# A nanobody against a GreA/GreB C-terminal domain-containing protein

The starting design was a 120-residue nanobody (VHH), modelled against the strands and loops of a transcription elongation factor GreA/GreB C-terminal domain-containing protein from Mycobacteriaceae.

Target sequence: MSSTNTIDARDELILEGQAVPGAWVTVSFNGDPDDTDVFHLVLPADAKALGDTCSVECPLGKALVAAHIGETRRYVTESGRSMAITVLAVDRVNPKETAGR

Starting nanobody: QVQLVESGGGMVQPGGSLRLSCAASYFDIAVRNMSWVRRAPGKGPEWVSVISPFSGGTSYADSVEGRFTISRDNAKNTLYLQMNSLKPEDTALYYCARGDGGDGFRYSYWGQGTQVTVSS

In silico complex, binder last:
């Protein structure tokens, strides 16, 4: 049984504010602080049936990988539109499960 | 500015089919939680269907499951609702809506709606 009571390398990167696979990443779109969303960034193998997961294969996921809080990245949508995304938060657990805070 | 425009409504007989479209502007439909919601005459809003961002998992209200299919075309930034085996109780103004606020249950952006009328 794995020990989850100690900080591992993934958790350390997340605590440093880096968007790595396994993290829940909150972003804003096109510099609009009111246009935000939260994605679970994952490796492609983990993106199968779960519709909420943002794999590193998708344009948004490619743009988010390794970004730090405060960083703005750009990607081109499947319809050809350029979008800016700014990382606002990086969390170890789904922030919707902790929304009461 | 975010915009959603529904189309494809009309009058059909019971048992008929319609395909609704929702053209999205100024955001990427592929990465947002998108829903169809309907409002029947004299009633409050009723959630119909949702498509998840990315992989596109779908879910349906019990009243429409097996008859309606939500889908999207990311290249056209457009959401669809294929409605088959329509019943009079499906008569409503149909809206597409974008889920916001991180939990996917808040719909800050709605279109003007497209009317579906099912009558014999």
């Amino acid at each position: 049984m794995s020990s989850t009571n100690t900080i591992d390398a993934r958790d350390e990167l997340i605590l440093e504010g880096q968007a790595v696979p396994g993290a829940w990443v909150t972003v804003s779109f096109n510099g609009d602080p009111d246009d935000t969303d939260v994605f679970h960034l994952v490796l492609p193998a983990d993106a199968k049936a779960l519709g909420d997961t943002c794999s590193v294969e998708c344009p948004l996921g490619k743009a988010l990988v390794a970004a730090h809080i405060g960083e703005t990245r750009r990607y081109v949508t499947e319809s050809g539109r350029s979008m800016a995304i700014t990382v606002l938060a990086v969390d170890r657990v789904n922030p919707k499960e902790t929304a009461g805070r | 500015q975010v915009q959603l425009v529904e189309s494809g409504g009309g009058m059909v007989q019971p048992g008929g089919s319609l395909r609704l479209s929702c053209a999205a502007s100024y955001f990427d439909i592929a990465v947002r939680n998108m829903s169809w919601v309907r409002r029947a005459p004299g009633k409050g809003p009723e959630w119909v269907s949702v498509i998840s961002p990315f992989s596109g998992g779908t879910s349906y209200a019990d009243s429409v499951e097996g008859r309606f299919t939500i889908s999207r075309d990311n290249a056209k930034n457009t959401l669809y609702l294929q409605m088959n085996s329509l019943k009079p109780e499906d008569t409503a103004l149909y809206y597409c809506a974008r889920g916001d606020g991180g939990d996917g249950f808040r719909y800050s952006y709605w279109g003007q709606g497209t009317q579906v009328t099912v009558s014999s």

All structures and outcomes here were computed, and none came from an experiment. Residues are numbered sequentially along each chain, without an antibody numbering scheme.

In the binder's first complementarity-determining loop, CDR1, V31 rested against the target's hydrophobic F29, F39 and L60. Binder R32 formed salt bridges with target D35 and D37, while binder D28 hydrogen-bonded to target Y75 and lay against T77. In CDR2, S52 met target G51, and binder F54 shared target F39 and L60 with V31. CDR3 supplied R98, which paired with target D35, and framework residue N74 hydrogen-bonded to target E78.

Each step made one swap in the incumbent, the best design up to that point, and was judged against it.

## The rim of CDR3 and CDR1

Step 1, G102Q in CDR3, was predicted to be tolerated, with no real change in rank. The glycine had only grazed target K96, whereas the glutamine lay against that lysine and hydrogen-bonded to its backbone. An exposed hydrogen bond often just replaces one made with water, which may explain the lack of benefit. The incumbent kept G102.

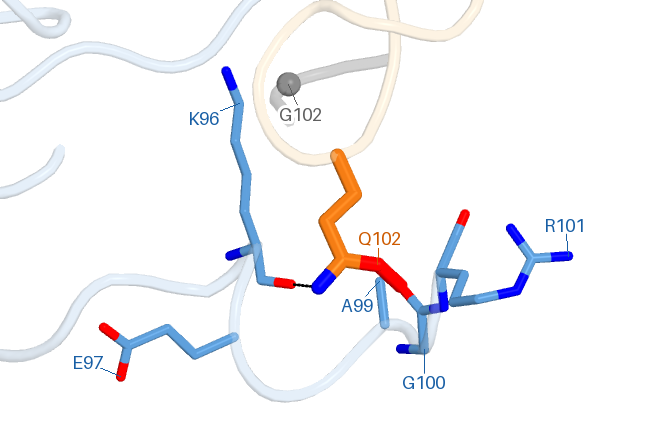
Binder G102Q near target K96, E97 and R101, with the old binder laid onto the new pose; the old side chain is gray, the new one orange and the target's residues blue. In every panel, a dashed line is a polar contact in that particular model; some don't hold up in repeat predictions, and the text doesn't count them.

Step 2 made the CDR1 swap Y26F and ranked level with the incumbent. The tyrosine had skimmed target R81. Phenylalanine, the same ring without its hydroxyl, settled against R81 and made a hydrogen bond to it through the binder's backbone. The closer approach brought no advantage, so Y26 stayed.

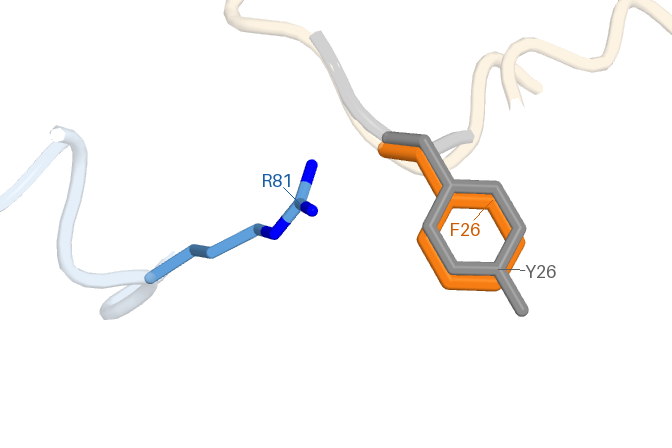
Binder Y26F beside target R81.

In step 3, G102L was predicted to be harmless but no help. Glycine's faint contact with target K96 gave way to leucine resting on target V38. Polar and hydrophobic side chains had now each found a partner without improving the design, suggesting that little depended on this position. The swap was set aside.

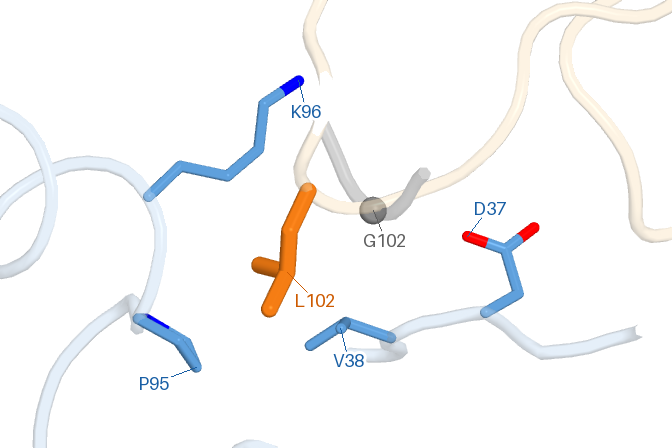
Binder G102L with target D37, V38, P95 and K96.

Y26Q, in step 4, brought neither a predicted gain nor a loss. Glutamine hydrogen-bonded to target R81, which the tyrosine had only brushed. The aromatic ring therefore seemed dispensable, although the flexible amide was no better, and the starting design remained the incumbent.

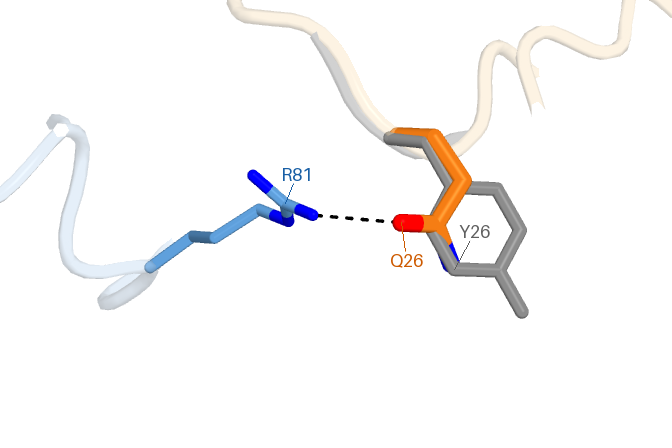
Binder Y26Q next to target R81.

## CDR1 at the hydrophobic patch

Step 5, V31A, was predicted to weaken binding greatly. Valine had fitted against target F29, F39 and L60, but the alanine variant could not be placed reliably on the target, leaving no new contacts to interpret. Alanine lacks valine's two branching methyl groups and probably left the hydrophobic patch poorly covered. V31 was retained.

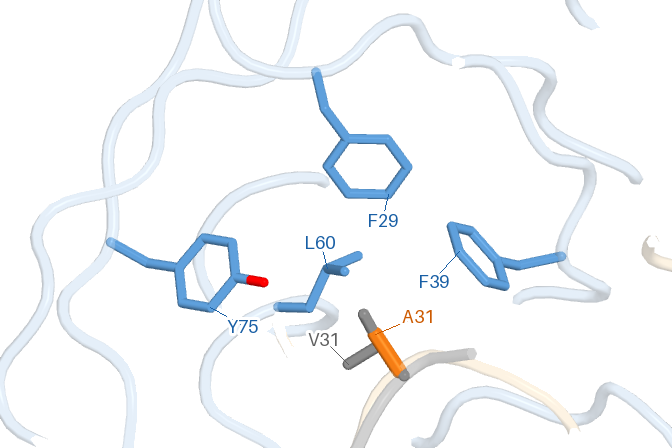
Binder V31A with target F29, F39, L60 and Y75.

Step 6 tried V31I, which was predicted to be tolerated. Isoleucine reached the same target residues as valine: F29, F39 and L60. Both side chains are nonpolar and branch close to the backbone, and the site apparently had room for an extra carbon without rewarding it. With the ranking about even, the incumbent kept valine.

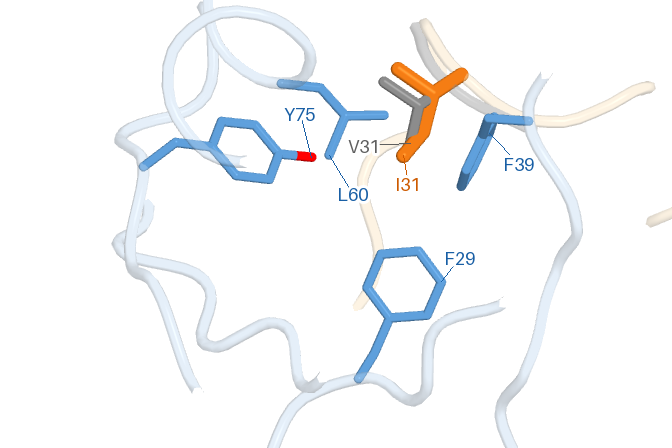
Binder V31I among target F29, F39, L60 and Y75.

With V31T in step 7 came a large predicted loss. Valine's fit against target F29, F39 and L60 was replaced by a complex too uncertain to read, and the swap was dropped. Threonine has nearly valine's shape but carries a hydroxyl in place of a methyl, and burying a hydroxyl without a partner is costly. Taken together, alanine, isoleucine and threonine suggested that this position needed both enough bulk and a nonpolar surface.

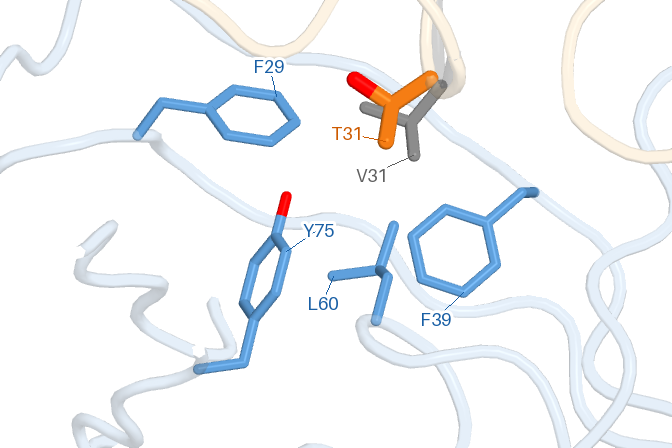
Binder V31T shown with target F29, F39, L60 and Y75.

## CDR2 and CDR3 at the target's loops

Step 8, S52R in CDR2, was predicted to be advantageous. The short serine had sat against target G51, whereas arginine formed a salt bridge with the next target residue, D52. Its length and positive charge probably let it engage a carboxylate that serine had left unused. The S52R variant became the incumbent.

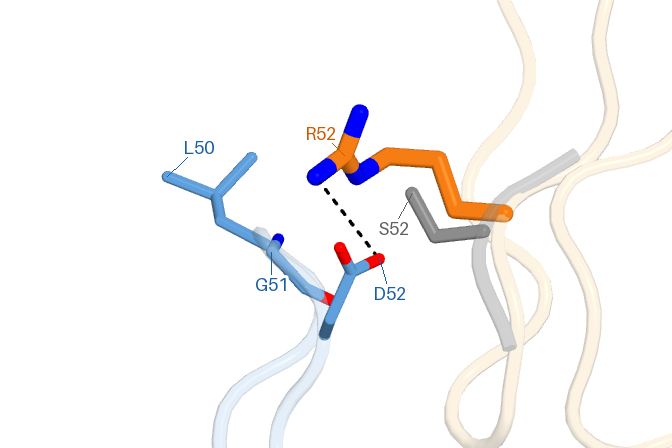
Binder S52R beside target L50, G51 and D52.

In step 9, the CDR3 swap R98K ranked about the same as this new incumbent. Lysine preserved arginine's salt bridge to target D35, and elsewhere binder R32 picked up contact with target F29. A long, positively charged side chain seemed sufficient here, although no neutral residue was tried to test the need for charge. R98 stayed.

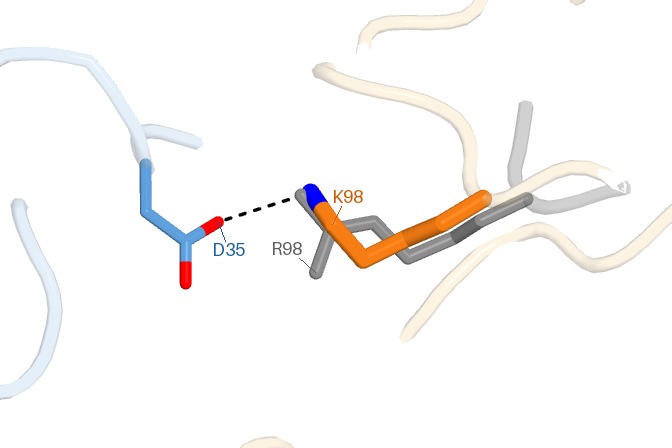
Binder R98K with target D35.

Step 10, R52V, was predicted to be harmful. Valine leaned on target L50 but gave up the salt bridge to target D52, while binder R32 again gained contact with target F29. The nonpolar contact apparently could not repay the loss of the charge pair, so arginine was carried forward.

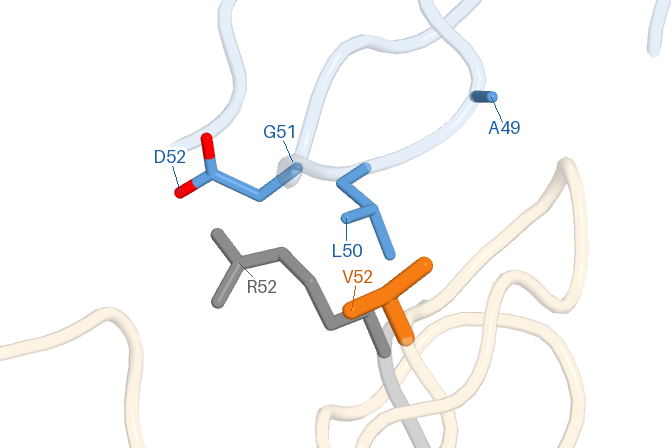
Binder R52V alongside target A49, L50, G51 and D52.

## The centre of the interface and its margins

F54W in CDR2, the swap of step 11, was predicted to be severely damaging. The binder's phenylalanine had nestled among target F39, D52, T53, C54, C58 and L60, and no dependable arrangement emerged with tryptophan. Both residues are aromatic, but tryptophan is larger and carries a polar NH group. It may simply not have fitted so enclosed a space. The incumbent kept F54.

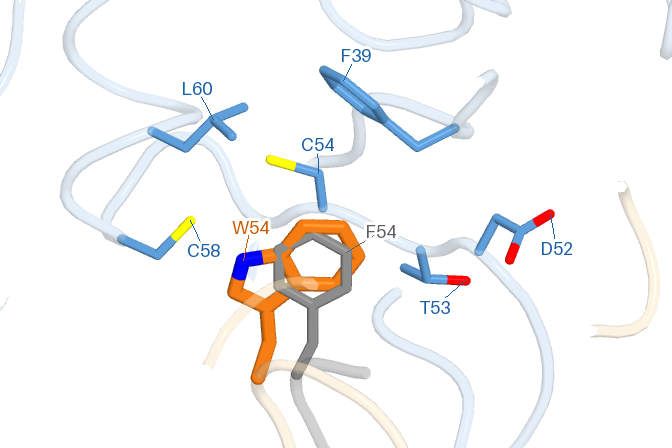
Binder F54W with target F39, D52, T53, C54, C58 and L60.

Step 12 repeated Y26F, now in a binder carrying R52, and was predicted to be neutral. In this incumbent the tyrosine already lay against target R81, and phenylalanine did likewise. The hydroxyl thus appeared unimportant in either background, and the swap was not adopted.

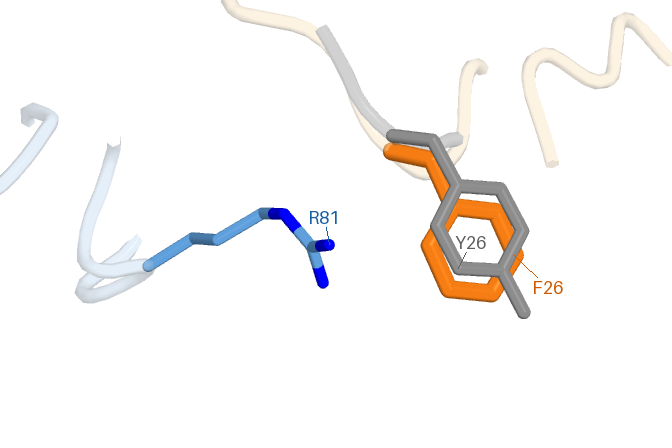
Binder Y26F and target R81.

For step 13, D103Q in CDR3 left the ranking essentially unchanged. The aspartate had been just within reach of target R101, and the glutamine was similarly marginal to target K96. Neither made a substantial contact, which probably explains why removing the negative charge mattered so little. Binder D103 remained.

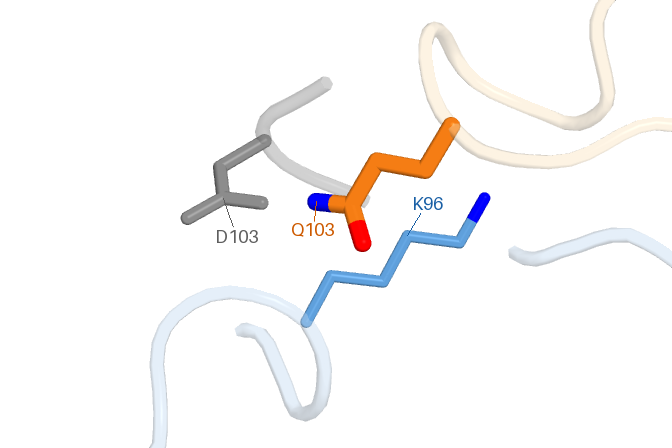
Binder D103Q near target K96, with the old binder laid onto the new pose.

Step 14 introduced P53F into CDR2 and ranked far worse. Proline had rested against target D52, while the phenylalanine variant had no trustworthy placement. Proline restricts the backbone, and here it may have held the binder's flanking R52 and F54 in position. The bulky new ring could also have crowded the target loop, and this swap could not distinguish the two explanations. P53 was kept.

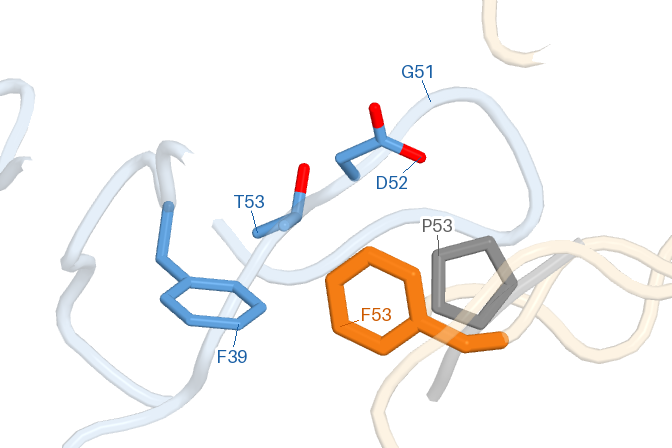
Binder P53F laid onto the earlier design's pose, with target F39, G51, D52 and T53.

## Along CDR1

Step 15, R32H, was predicted to weaken binding. Arginine had formed salt bridges with target D35 and D37, lain along D37, and hydrogen-bonded to the backbone of target T36. Histidine touched target F29 and D37 and hydrogen-bonded to the latter, but the salt bridges and backbone bond were gone. Being shorter and mostly uncharged at neutral pH, it was probably a poorer match for this acidic stretch. The incumbent retained R32.

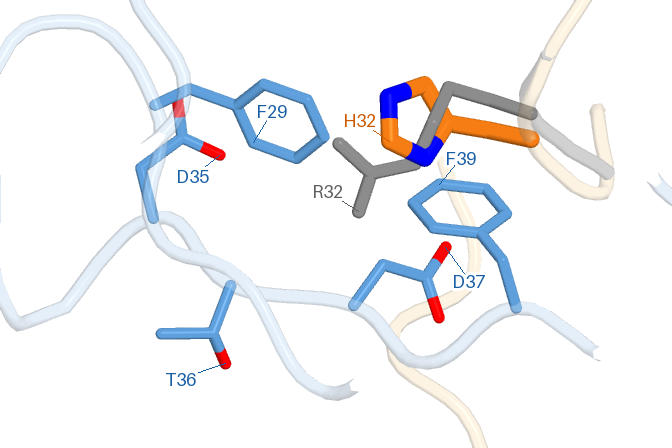
Binder R32H with target F29, D35, T36, D37 and F39.

In step 16, Y26R was predicted to be harmless, though it offered no gain. Tyrosine's contact with target R81 dwindled to glancing approaches by arginine to target N30 and R81. Even a positive charge near the target's own arginine carried no evident penalty, perhaps because the side chain could turn toward solvent. Y26 again stayed.

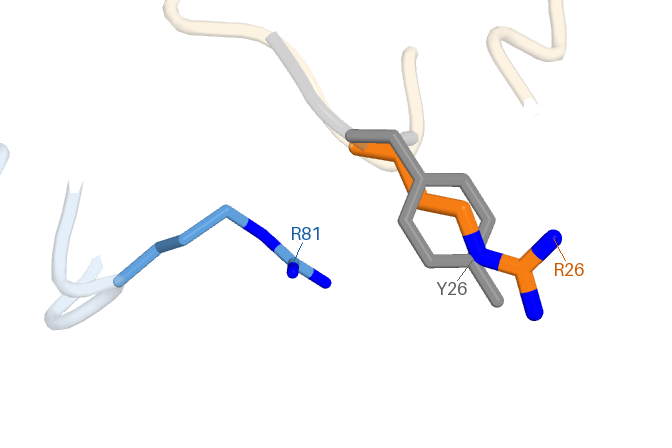
Binder Y26R near target R81.

Step 17, F27V, produced a predicted gain and became the incumbent. Phenylalanine and valine both merely skirted target M83, so the local contacts did not explain the result. Elsewhere, binder Y109 in CDR3 gained a hydrogen bond to target D32 and binder R32 gained contact with target F29, while binder F54 drew away from target C58 and L60.

The smaller residue may have let CDR1 settle differently and shifted how the nanobody sat. None of those distant changes could be credited alone, and the R32 contact had also appeared in steps 9 and 10 without any improvement.

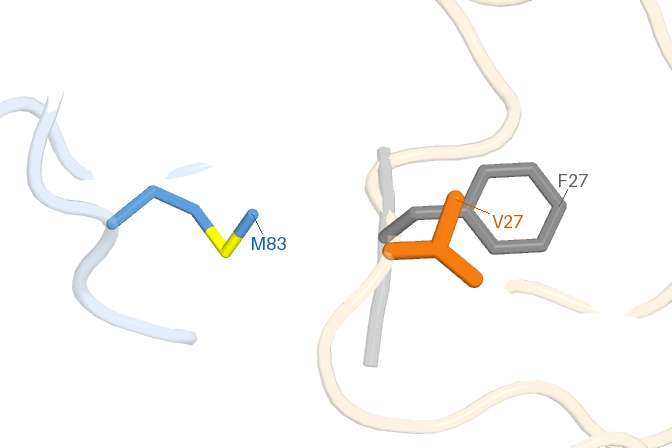
Binder F27V beside target M83.

## CDR2 opposite target D52

Step 18 made the swap R52S in the binder carrying V27, and it ranked worse. Arginine had lain against target D52 and formed a salt bridge with it, whereas serine scarcely reached that residue. The hydrogen bond between binder Y109 and target D32 also disappeared. Arginine had now outranked serine in two backgrounds and valine in one, supporting the inference that the charge pair mattered. R52 was kept.

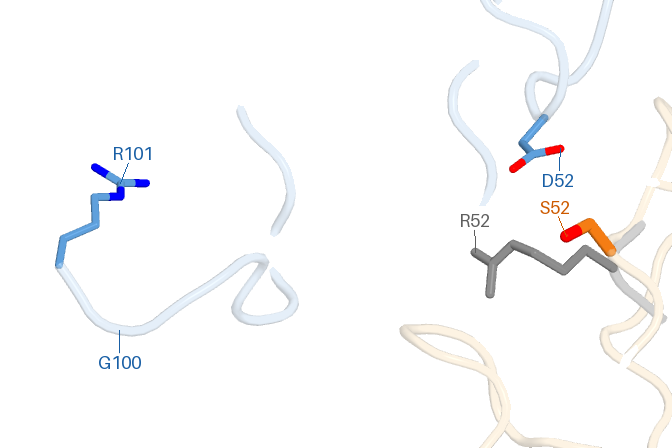
Binder R52S with target D52, G100 and R101.

## The interface as a whole

The best design was the incumbent from step 17, carrying S52R and F27V. It ranked far better than the start, although its interface was predicted with only moderate confidence.

Final nanobody: QVQLVESGGGMVQPGGSLRLSCAASYVDIAVRNMSWVRRAPGKGPEWVSVIRPFSGGTSYADSVEGRFTISRDNAKNTLYLQMNSLKPEDTALYYCARGDGGDGFRYSYWGQGTQVTVSS

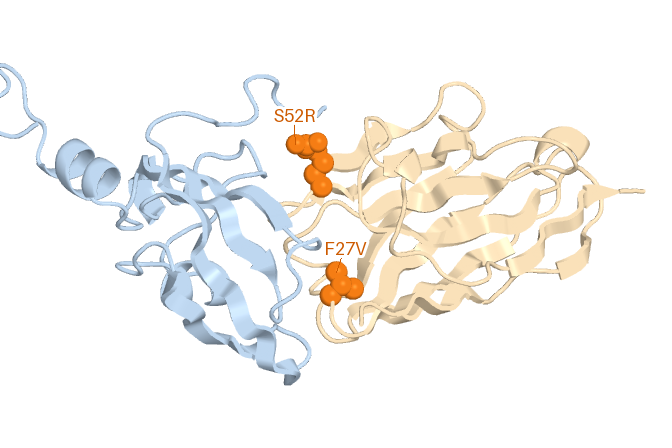
The whole final complex, with the target pale blue, the binder pale orange and the side chains that differ from the start as orange spheres.

Against this target, the predictions favored a closely fitted hydrophobic centre. Binder position 31 called for a branched nonpolar residue, valine or isoleucine, against target F39 and L60. Binder position 54 favored phenylalanine over tryptophan against target F39, T53 and C54, with proline preceding it in the loop. At binder position 27, valine was preferred to phenylalanine, probably for indirect reasons.

Around that centre, the predictions favored long, positive side chains facing the target's aspartates: arginine at binder position 32 for D35 and D37, arginine at 52 for D52, and arginine or lysine at 98 for D35. Binder D28, N74 and Y109 added modelled hydrogen bonds but were never varied. The swaps tried at binder positions 26, 102 and 103 made little difference, even when they added contacts.

The changes to avoid in the binder, according to the predictions, were shrinking position 31 or making it polar, putting bulkier rings at 53 or 54, and giving up the positive charge at 32 or 52.